# Side-chain swaps in a minibinder for a Pseudomonas DUF2384 protein

The target is a DUF2384 domain-containing protein from Pseudomonas. Its binding site lies toward the C-terminal end of the sequence shown, where helices and loops present a mixture of nonpolar and charged side chains.

Target sequence: MRYWIVDGCAEEAGWVRLGIPAQGDALLTLIRAGFPFCILERVGHEFQLTPKQLRERLAIPASTLRRRRQSGRFTPGESDQLFQLVGVLTCVYALFEGDVAQAQAWMGKPMYGLGGRCANDMLGTQVERQALLTLVGQIEHGVLS

Starting binder, 63 residues: MLERVIRLLRKVPSMTEENIQKVKEEADSNFFRIADRIMRKFPGESEEEIGSEIGKVVRLEFG

Backbone model:
Amino acid sequence: MRYWIVDGCAEEAGWVRLGIPAQGDALLTLIRAGFPFCILERVGHEFQLTPKQLRERLAIPASTLRRRRQSGRFTPGESDQLFQLVGVLTCVYALFEGDVAQAQAWMGKPMYGLGGRCANDMLGTQVERQALLTLVGQIEHGVLS
Amino acid sequence: MLERVIRLLRKVPSMTEENIQKVKEEADSNFFRIADRIMRKFPGESEEEIGSEIGKVVRLEFG
């Protein structure tokens, strides 16, 4: 049994629980329409993160989040950011085999190789998210450089 | 688990006693979870290769 297939099946079911198509035209359409605000709440539940923690990780100002709650939808750009955040969180949590406490502790740990940053501090831009995804992938597939 | 990890790290030429001491003093349960995962994911690799992969995580976390 391949590890990623088990996590990938959970990833697919997890995307369904969030109300986010994992790929394809349906995803592109939803991103362009803007994710419904309730998706943020589902992400918080899935990954055990508060709305404040999610706002900070997405680098979305509190006033902006209040406006999105009132309007009921995120912008396409915010929806893309949330989609990318979910992808990163999924990979990190899979590294710890679903142990949320261990994953959260690891993400809060200052690391020399991150210049003293925590992984939690690297979620606000796609360049940072991609760097973190690459690191996790290297741990998972045995090619840490 | 600590003893296994230390034994593996001592097989890595670039791993200093300072590195090993930091593992003894600072490594926590999530570090050992990653180390155990590395050991399980590469069953065909030598102990030197496994130690090298764990050593890279040591440098990531502790320098």
């Amino acid at each position: 049994m391949r590890y990623w297939i088990v996590d990938g099946c959970a990833e697919e079911a997890g995307w369904v629980r969030l109300g986010i198509p994992a790929q394809g035209d349906a995803l592109l359409t939803l991103i362009r329409a803007g994710f419904p605000f309730c998706i943020l709440e589902r992400v918080g539940h899935e990954f055990q993160l508060t709305p404040k923690q999610l706002r900070e990780r997405l680098a979305i100002p509190a006033s902006t989040l209040r406006r999105r709650r009132q309007s009921g939808r995120f912008t396409p750009g915010e929806s893309d950011q949330l989609f990318q955040l979910v992808g990163v969180l999924t990979c990190v949590y899979a590294l710890f085999e679903g142990d949320v406490a261990q994953a959260q502790a690891w993400m809060g740990k200052p690391m020399y190789g991150l210049g003293g940053r925590c992984a939690n501090d690297m979620l606000g831009t796609q360049v940072e998210r991609q760097a973190l995804l690459t690191l996790v992938g290297q741990i998972e597939h045995g090619v840490l450089s | 688990m600590l003893e296994r990890v230390i034994r593996l790290l001592r097989k890595v030429p670039s791993m200093t006693e300072e590195n090993i001491q930091k593992v003894k003093e600072e490594a926590d349960s999530n570090f050992f979870r990653i180390a155990d995962r590395i050991m399980r994911k590469f069953p065909g690799e030598s102990e030197e290769e496994i130690g090298s992969e764990i050593g890279k995580v040591v440098r990531l976390e502790f320098g």

Nothing here has been measured in an assay: structures and effects on binding are all computed predictions.

The binder's third helix faces target L95, F96 and W106, along with the acidic E97, D99 and E140. Its fourth helix lies by the target loops at K109 to G113 and G142 to L144. Each candidate is made from, and compared with, the parent sequence, meaning the best design so far.

## The acidic patch opposite helix 3

The first candidate is R37K. Binder R37 rests against target L95 and E140 and forms salt bridges with E97 and E140. The variant's affinity is estimated to be close to that of the parent sequence, so arginine stays. The lysine keeps the bridge to target E140 and hydrogen-bonds to the backbone of A94 and L95, while binder K41 loses its own bridge to E140. Either long, positive side chain seems to serve.

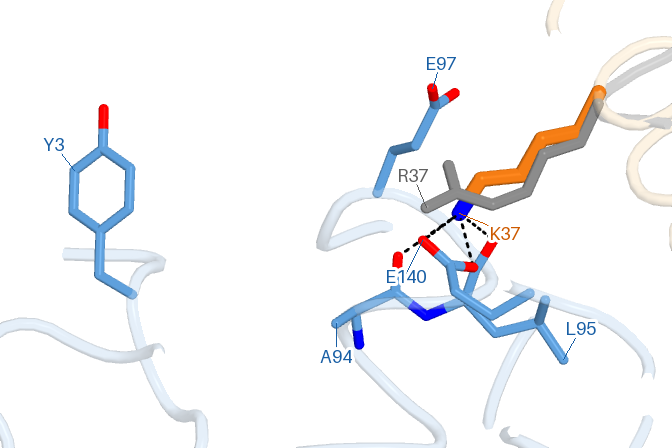
R37K near target A94, L95, E97 and E140, with the old side chain gray, the new one orange and target residues blue. Throughout, dashed lines are the polar contacts of just the one model drawn; the text follows the consensus of the predictions, so the two can differ.

R37E reverses the charge of the same arginine, the partner of target E97 and E140. The binder's predicted hold on the target is far weaker, and the swap is dropped. No reliable bound arrangement emerges, but repulsion between the new carboxylate and those glutamates is a likely cause.

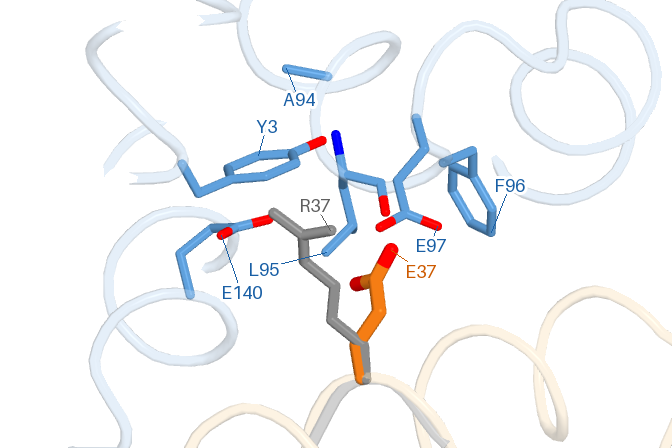
R37E overlaid on the parent's pose, near target L95, E97 and E140.

## The margins of the interface

R59K modifies a binder arginine that only grazes target Y112 and G113. Computed affinity holds steady, and the parent sequence is retained. Lysine grazes the same residues, so the interface probably registers little difference.

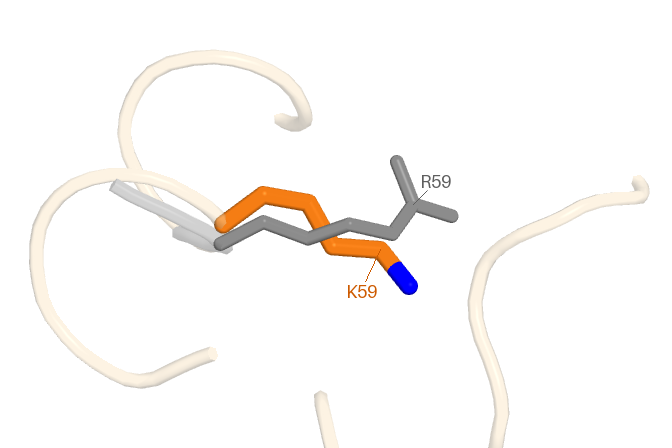
R59K, with no target residue near enough to be drawn.

E53L replaces a binder glutamate at the fringe of target G142, V143 and L144. The variant behaves in the predictions as the parent's equal and is not carried forward. Leucine settles against target G142, but a nonpolar contact with glycine apparently adds little.

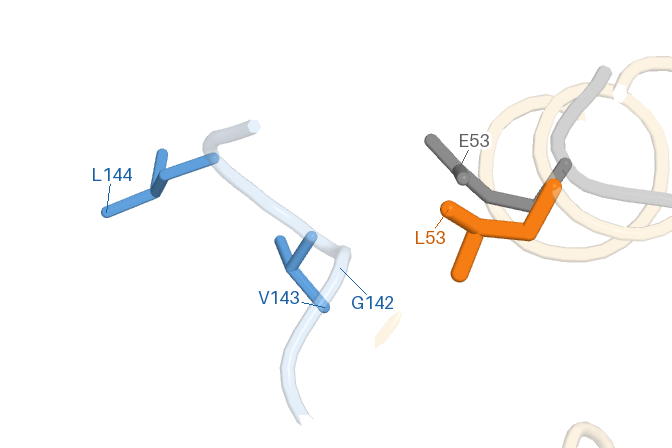
E53L beside target G142, V143 and L144.

F31D puts an aspartate in place of a binder phenylalanine that only brushes target K109. Affinity is estimated to be far lower than the parent's, so F31 stays. The variant cannot be placed with confidence, and so slight an original contact does not explain the loss. The ring may support the binder's own fold, and aspartate is also a poor helix former.

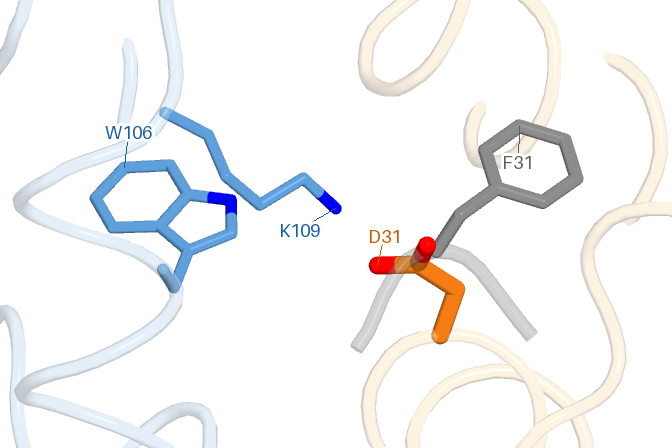
F31D beside target W106 and K109.

## Helix 4 and the target loops

K56R/E61K changes two binder residues. K56 has no lasting contact with the target, while E61 lies against target K109 and M111 and forms a salt bridge with K109. The modelled hold is far weaker, and neither swap is kept. There is no dependable structure to inspect. A lysine facing target K109 could be repelled, but the effects of the two swaps cannot be separated.

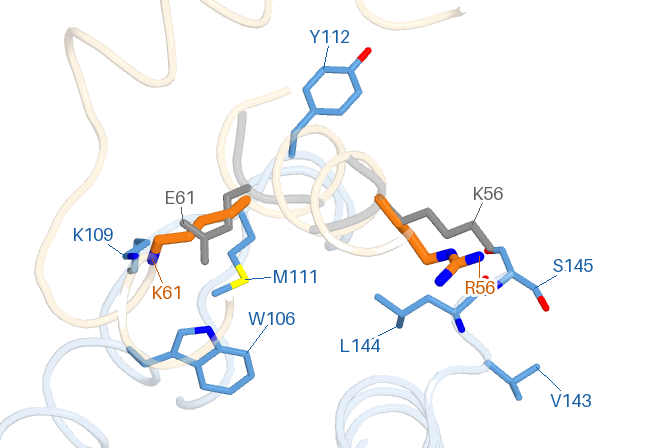
K56R/E61K overlaid on the parent's pose, near target K109, M111, V143 and L144.

E61I modifies that glutamate alone, offering target K109 and M111 a branched hydrocarbon. Predicted affinity falls, and the parent sequence stands. The bound geometry is uncertain. Isoleucine cannot form the salt bridge, and its shape may supply nothing in return.

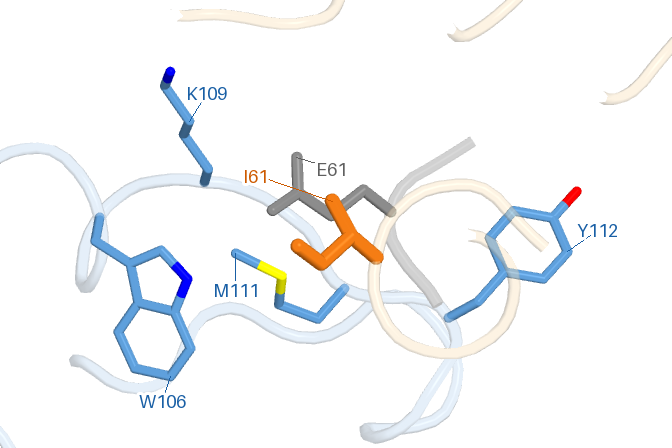
E61I among target W106, K109, M111 and Y112.

V57M lengthens a binder valine that makes no consistent target contact. The variant is predicted to be a poorer binder and is set aside. It has no trustworthy placement, and the contacts offer no explanation. One possibility is that the larger side chain crowds its surroundings.

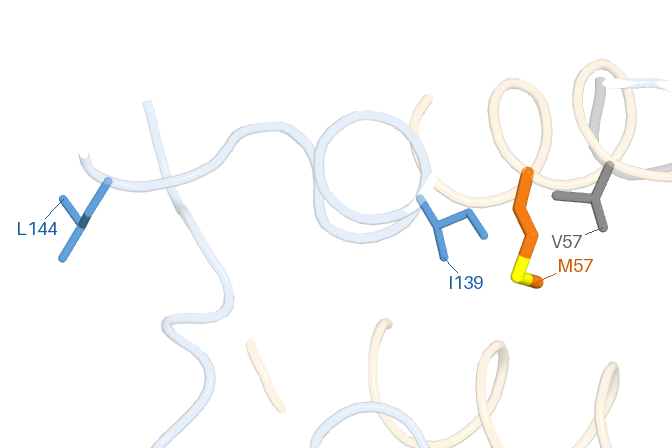
V57M near target I139 and L144.

E61M returns to the binder glutamate that pairs with target K109 and touches M111. Affinity is estimated to be higher than the parent's, and this candidate becomes the parent sequence. Methionine lies against target M111 without the salt bridge. Elsewhere, binder N30 gains hydrogen bonds to target Q102 and the W106 backbone, while binder I34, R37 and L60 lose contact with target W106, L95 and M111, respectively. Given the isoleucine result, nonpolar character alone seems insufficient. A side chain with more reach and no branch at its beta carbon probably fits better.

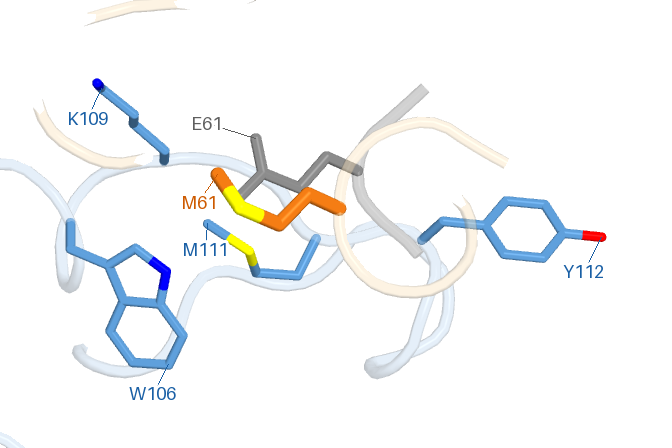
E61M among target W106, K109, M111 and Y112.

K56V replaces a binder lysine that, in the new parent, touches target G142 and hydrogen-bonds to its backbone. The binder's predicted hold is stronger, and K56V joins the parent sequence. Valine nestles against target G142, V143 and L144, while binder L60 gains contact with target L135. Binder R37 regains target L95 but loses its bridge to E97. A compact hydrocarbon plausibly suits this nonpolar loop better than a long, charged chain.

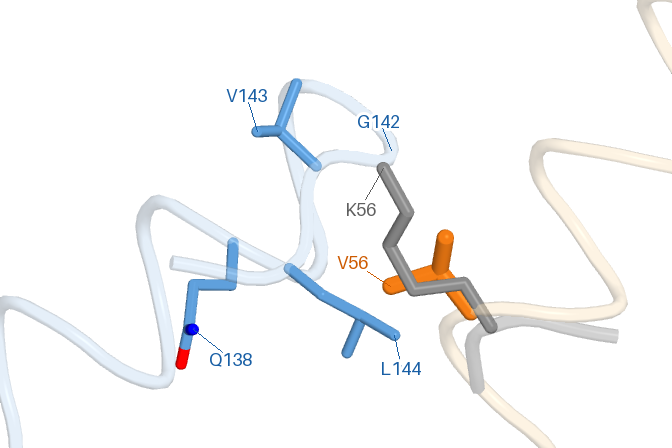
K56V beside target Q138, G142, V143 and L144.

L60S modifies a binder leucine whose side chain sits against target L135, Q138 and L144, and whose backbone hydrogen-bonds to that of target Y112 and G113. Computed affinity falls sharply, so leucine stays. No convincing complex is predicted. Serine has the same backbone groups, which suggests that the nonpolar bulk of leucine is what anchors this end of the helix.

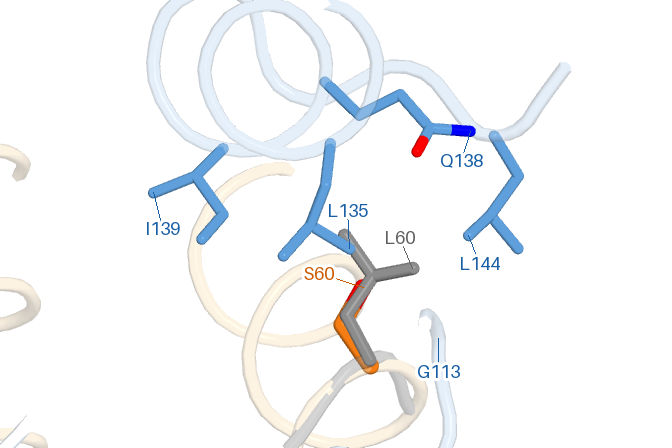
L60S overlaid on the parent's pose, near target G113, L135, Q138 and L144.

M61F puts an aromatic ring where the binder's methionine meets target M111. The variant is modelled as an equivalent binder, and methionine is retained. Phenylalanine reaches both W106 and M111 on the target, but binder S29 loses its hydrogen bond to target Q102, and binder R37 loses contact with target L95. The gains and losses may cancel.

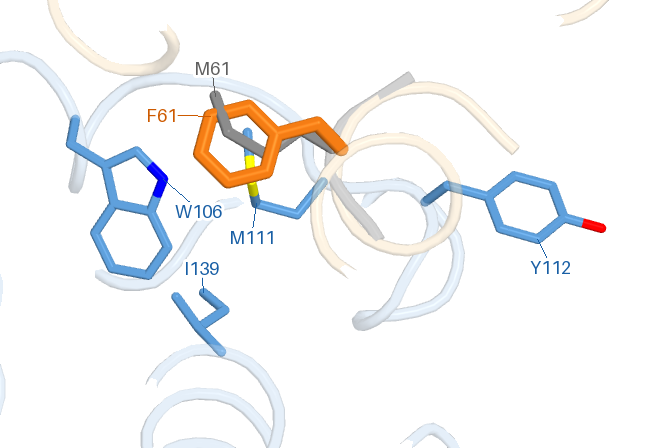
M61F among target W106, M111, Y112 and I139.

## The aromatic patch and the flank of helix 4

I34R/R37I exchanges two residues of helix 3. Binder I34 contacts target F96 and I139, while binder R37 lies along target L95 and E97 and bridges to E140. Affinity is estimated to be far below the parent's, and both swaps are discarded. The variant has no reliable placement. It probably pushes a charge into a nonpolar patch while removing one from an acidic patch, though neither swap can be blamed individually.

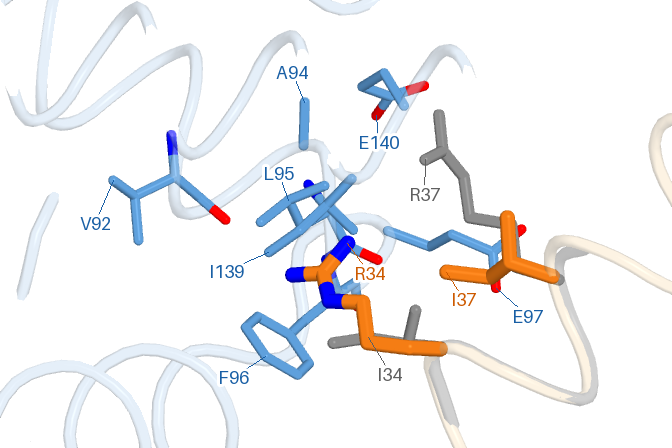
I34R/R37I overlaid on the parent's pose, near target L95, F96, E97, I139 and E140.

R59A trims the binder arginine that now skims target Y112 and L144. The expected hold is essentially unchanged, and the parent sequence stays. Alanine still skims target Y112, and binder R37 recovers its bridge to target E97. The long side chain at position 59 appears dispensable.

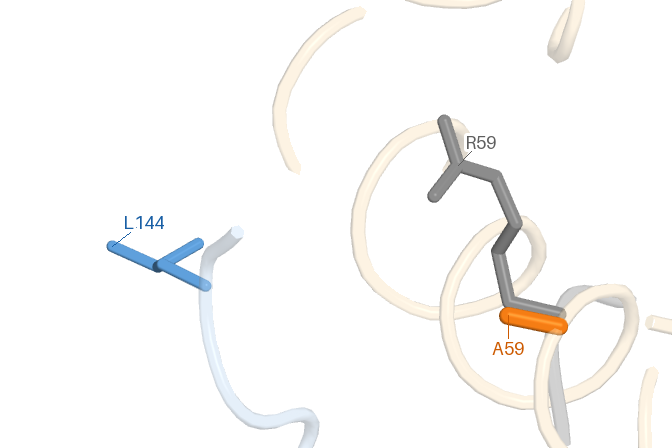
R59A near target L144.

N30T/R59K alters the same peripheral arginine together with binder N30. The asparagine rests on target F96 and W106 and hydrogen-bonds with Q102, K109 and the W106 backbone. With these swaps, predicted affinity rises, and both enter the parent sequence. Threonine fits against target F96, A105 and W106, keeping only the hydrogen bond from its backbone to Q102, and the lysine leans on target L144. Binder D28, R33 and M61 gain packing against target K109, E97 and W106, respectively, while binder I34 loses target I139. R59K alone made little difference earlier, so threonine's fit against the aromatic rings is the likelier cause, although that comparison used a different parent.

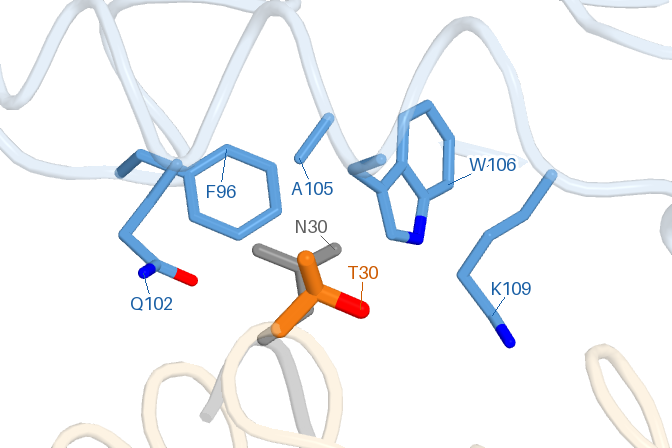
N30T among target F96, Q102, A105, W106 and K109.

T30L/I34V enlarges the binder threonine lying on target F96, A105 and W106, and shortens the isoleucine lying on target L95 and F96. The variant behaves in the predictions as a severely compromised binder and is dropped. Its bound structure is uncertain. Leucine may be too bulky, valine may leave a gap, or both.

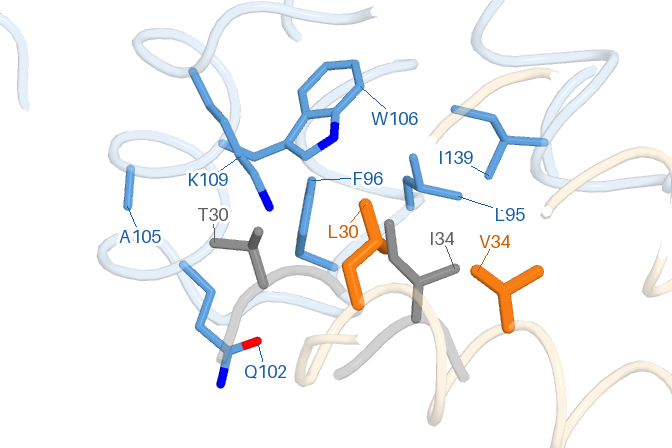
T30L/I34V among target L95, F96, A105, W106 and I139.

## Beside the target's C-terminal loop

E53R reverses the charge of a binder glutamate that just reaches target G142. Affinity is estimated to be higher than the parent's, and the swap is carried forward. Arginine lies against target G142 and hydrogen-bonds to the backbone of H141. Elsewhere, target Q102 gains hydrogen bonds with binder S29 and R33 and loses that with T30. Binder R33 also loses packing against target E97, and binder K41 its bond to the target E140 backbone. Since leucine at position 53 touched G142 without benefit in an earlier parent, the new hydrogen bond or the positive charge probably makes the difference.

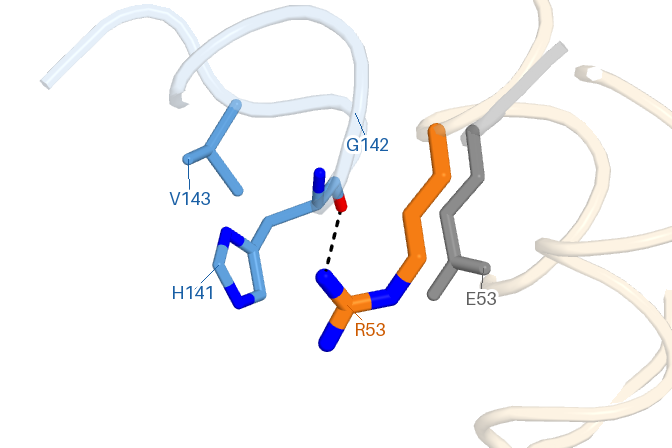
E53R beside target H141, G142 and V143.

S52E adds a negative charge at a binder serine in marginal contact with target G142. The modelled hold is about the same, so serine stays. Glutamate is just as marginal, suggesting that this position lies largely outside the interface.

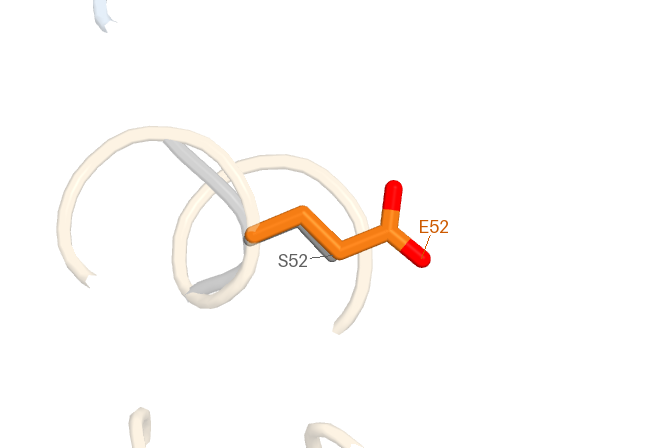
S52E, with no target residue near enough to be drawn.

## The interface as a whole

The best design overall carries N30T/E53R/K56V/R59K/E61M. It is predicted to bind far better than the starting binder, and its interface is modelled with confidence.

Final sequence: MLERVIRLLRKVPSMTEENIQKVKEEADSTFFRIADRIMRKFPGESEEEIGSRIGVVVKLMFG

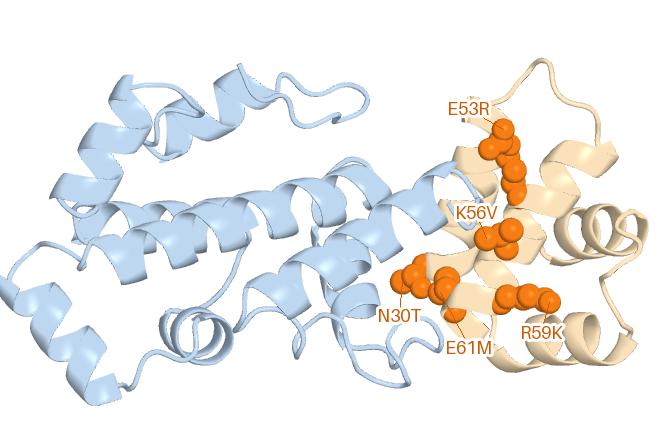
The final complex, with the target pale blue, the binder pale orange and side chains that differ from the start as orange spheres.

On binder helix 3, the predictions favor a closely fitted center bordered by charge. A compact T30 and a nonpolar I34 cover the patch formed by target L95, F96, A105, W106 and I139. Binder R33, R37, R40 and K41 meet the target's acidic E97, D99 and E140, with lysine also acceptable at 37. Just before the helix, binder D28 pairs with target K109.

On helix 4, they favor arginine at 53 to reach the target H141 backbone, valine at 56 against the adjoining loop, leucine at 60 against target L135 and L144, and methionine or phenylalanine at 61 beside target M111. Binder positions 52 and 59 appear tolerant.

The predictions argue against an acidic residue at binder position 31 or 37, methionine at 57, serine at 60 and isoleucine at 61. They also disfavor K56R/E61K, I34R/R37I and T30L/I34V, each judged only as a pair.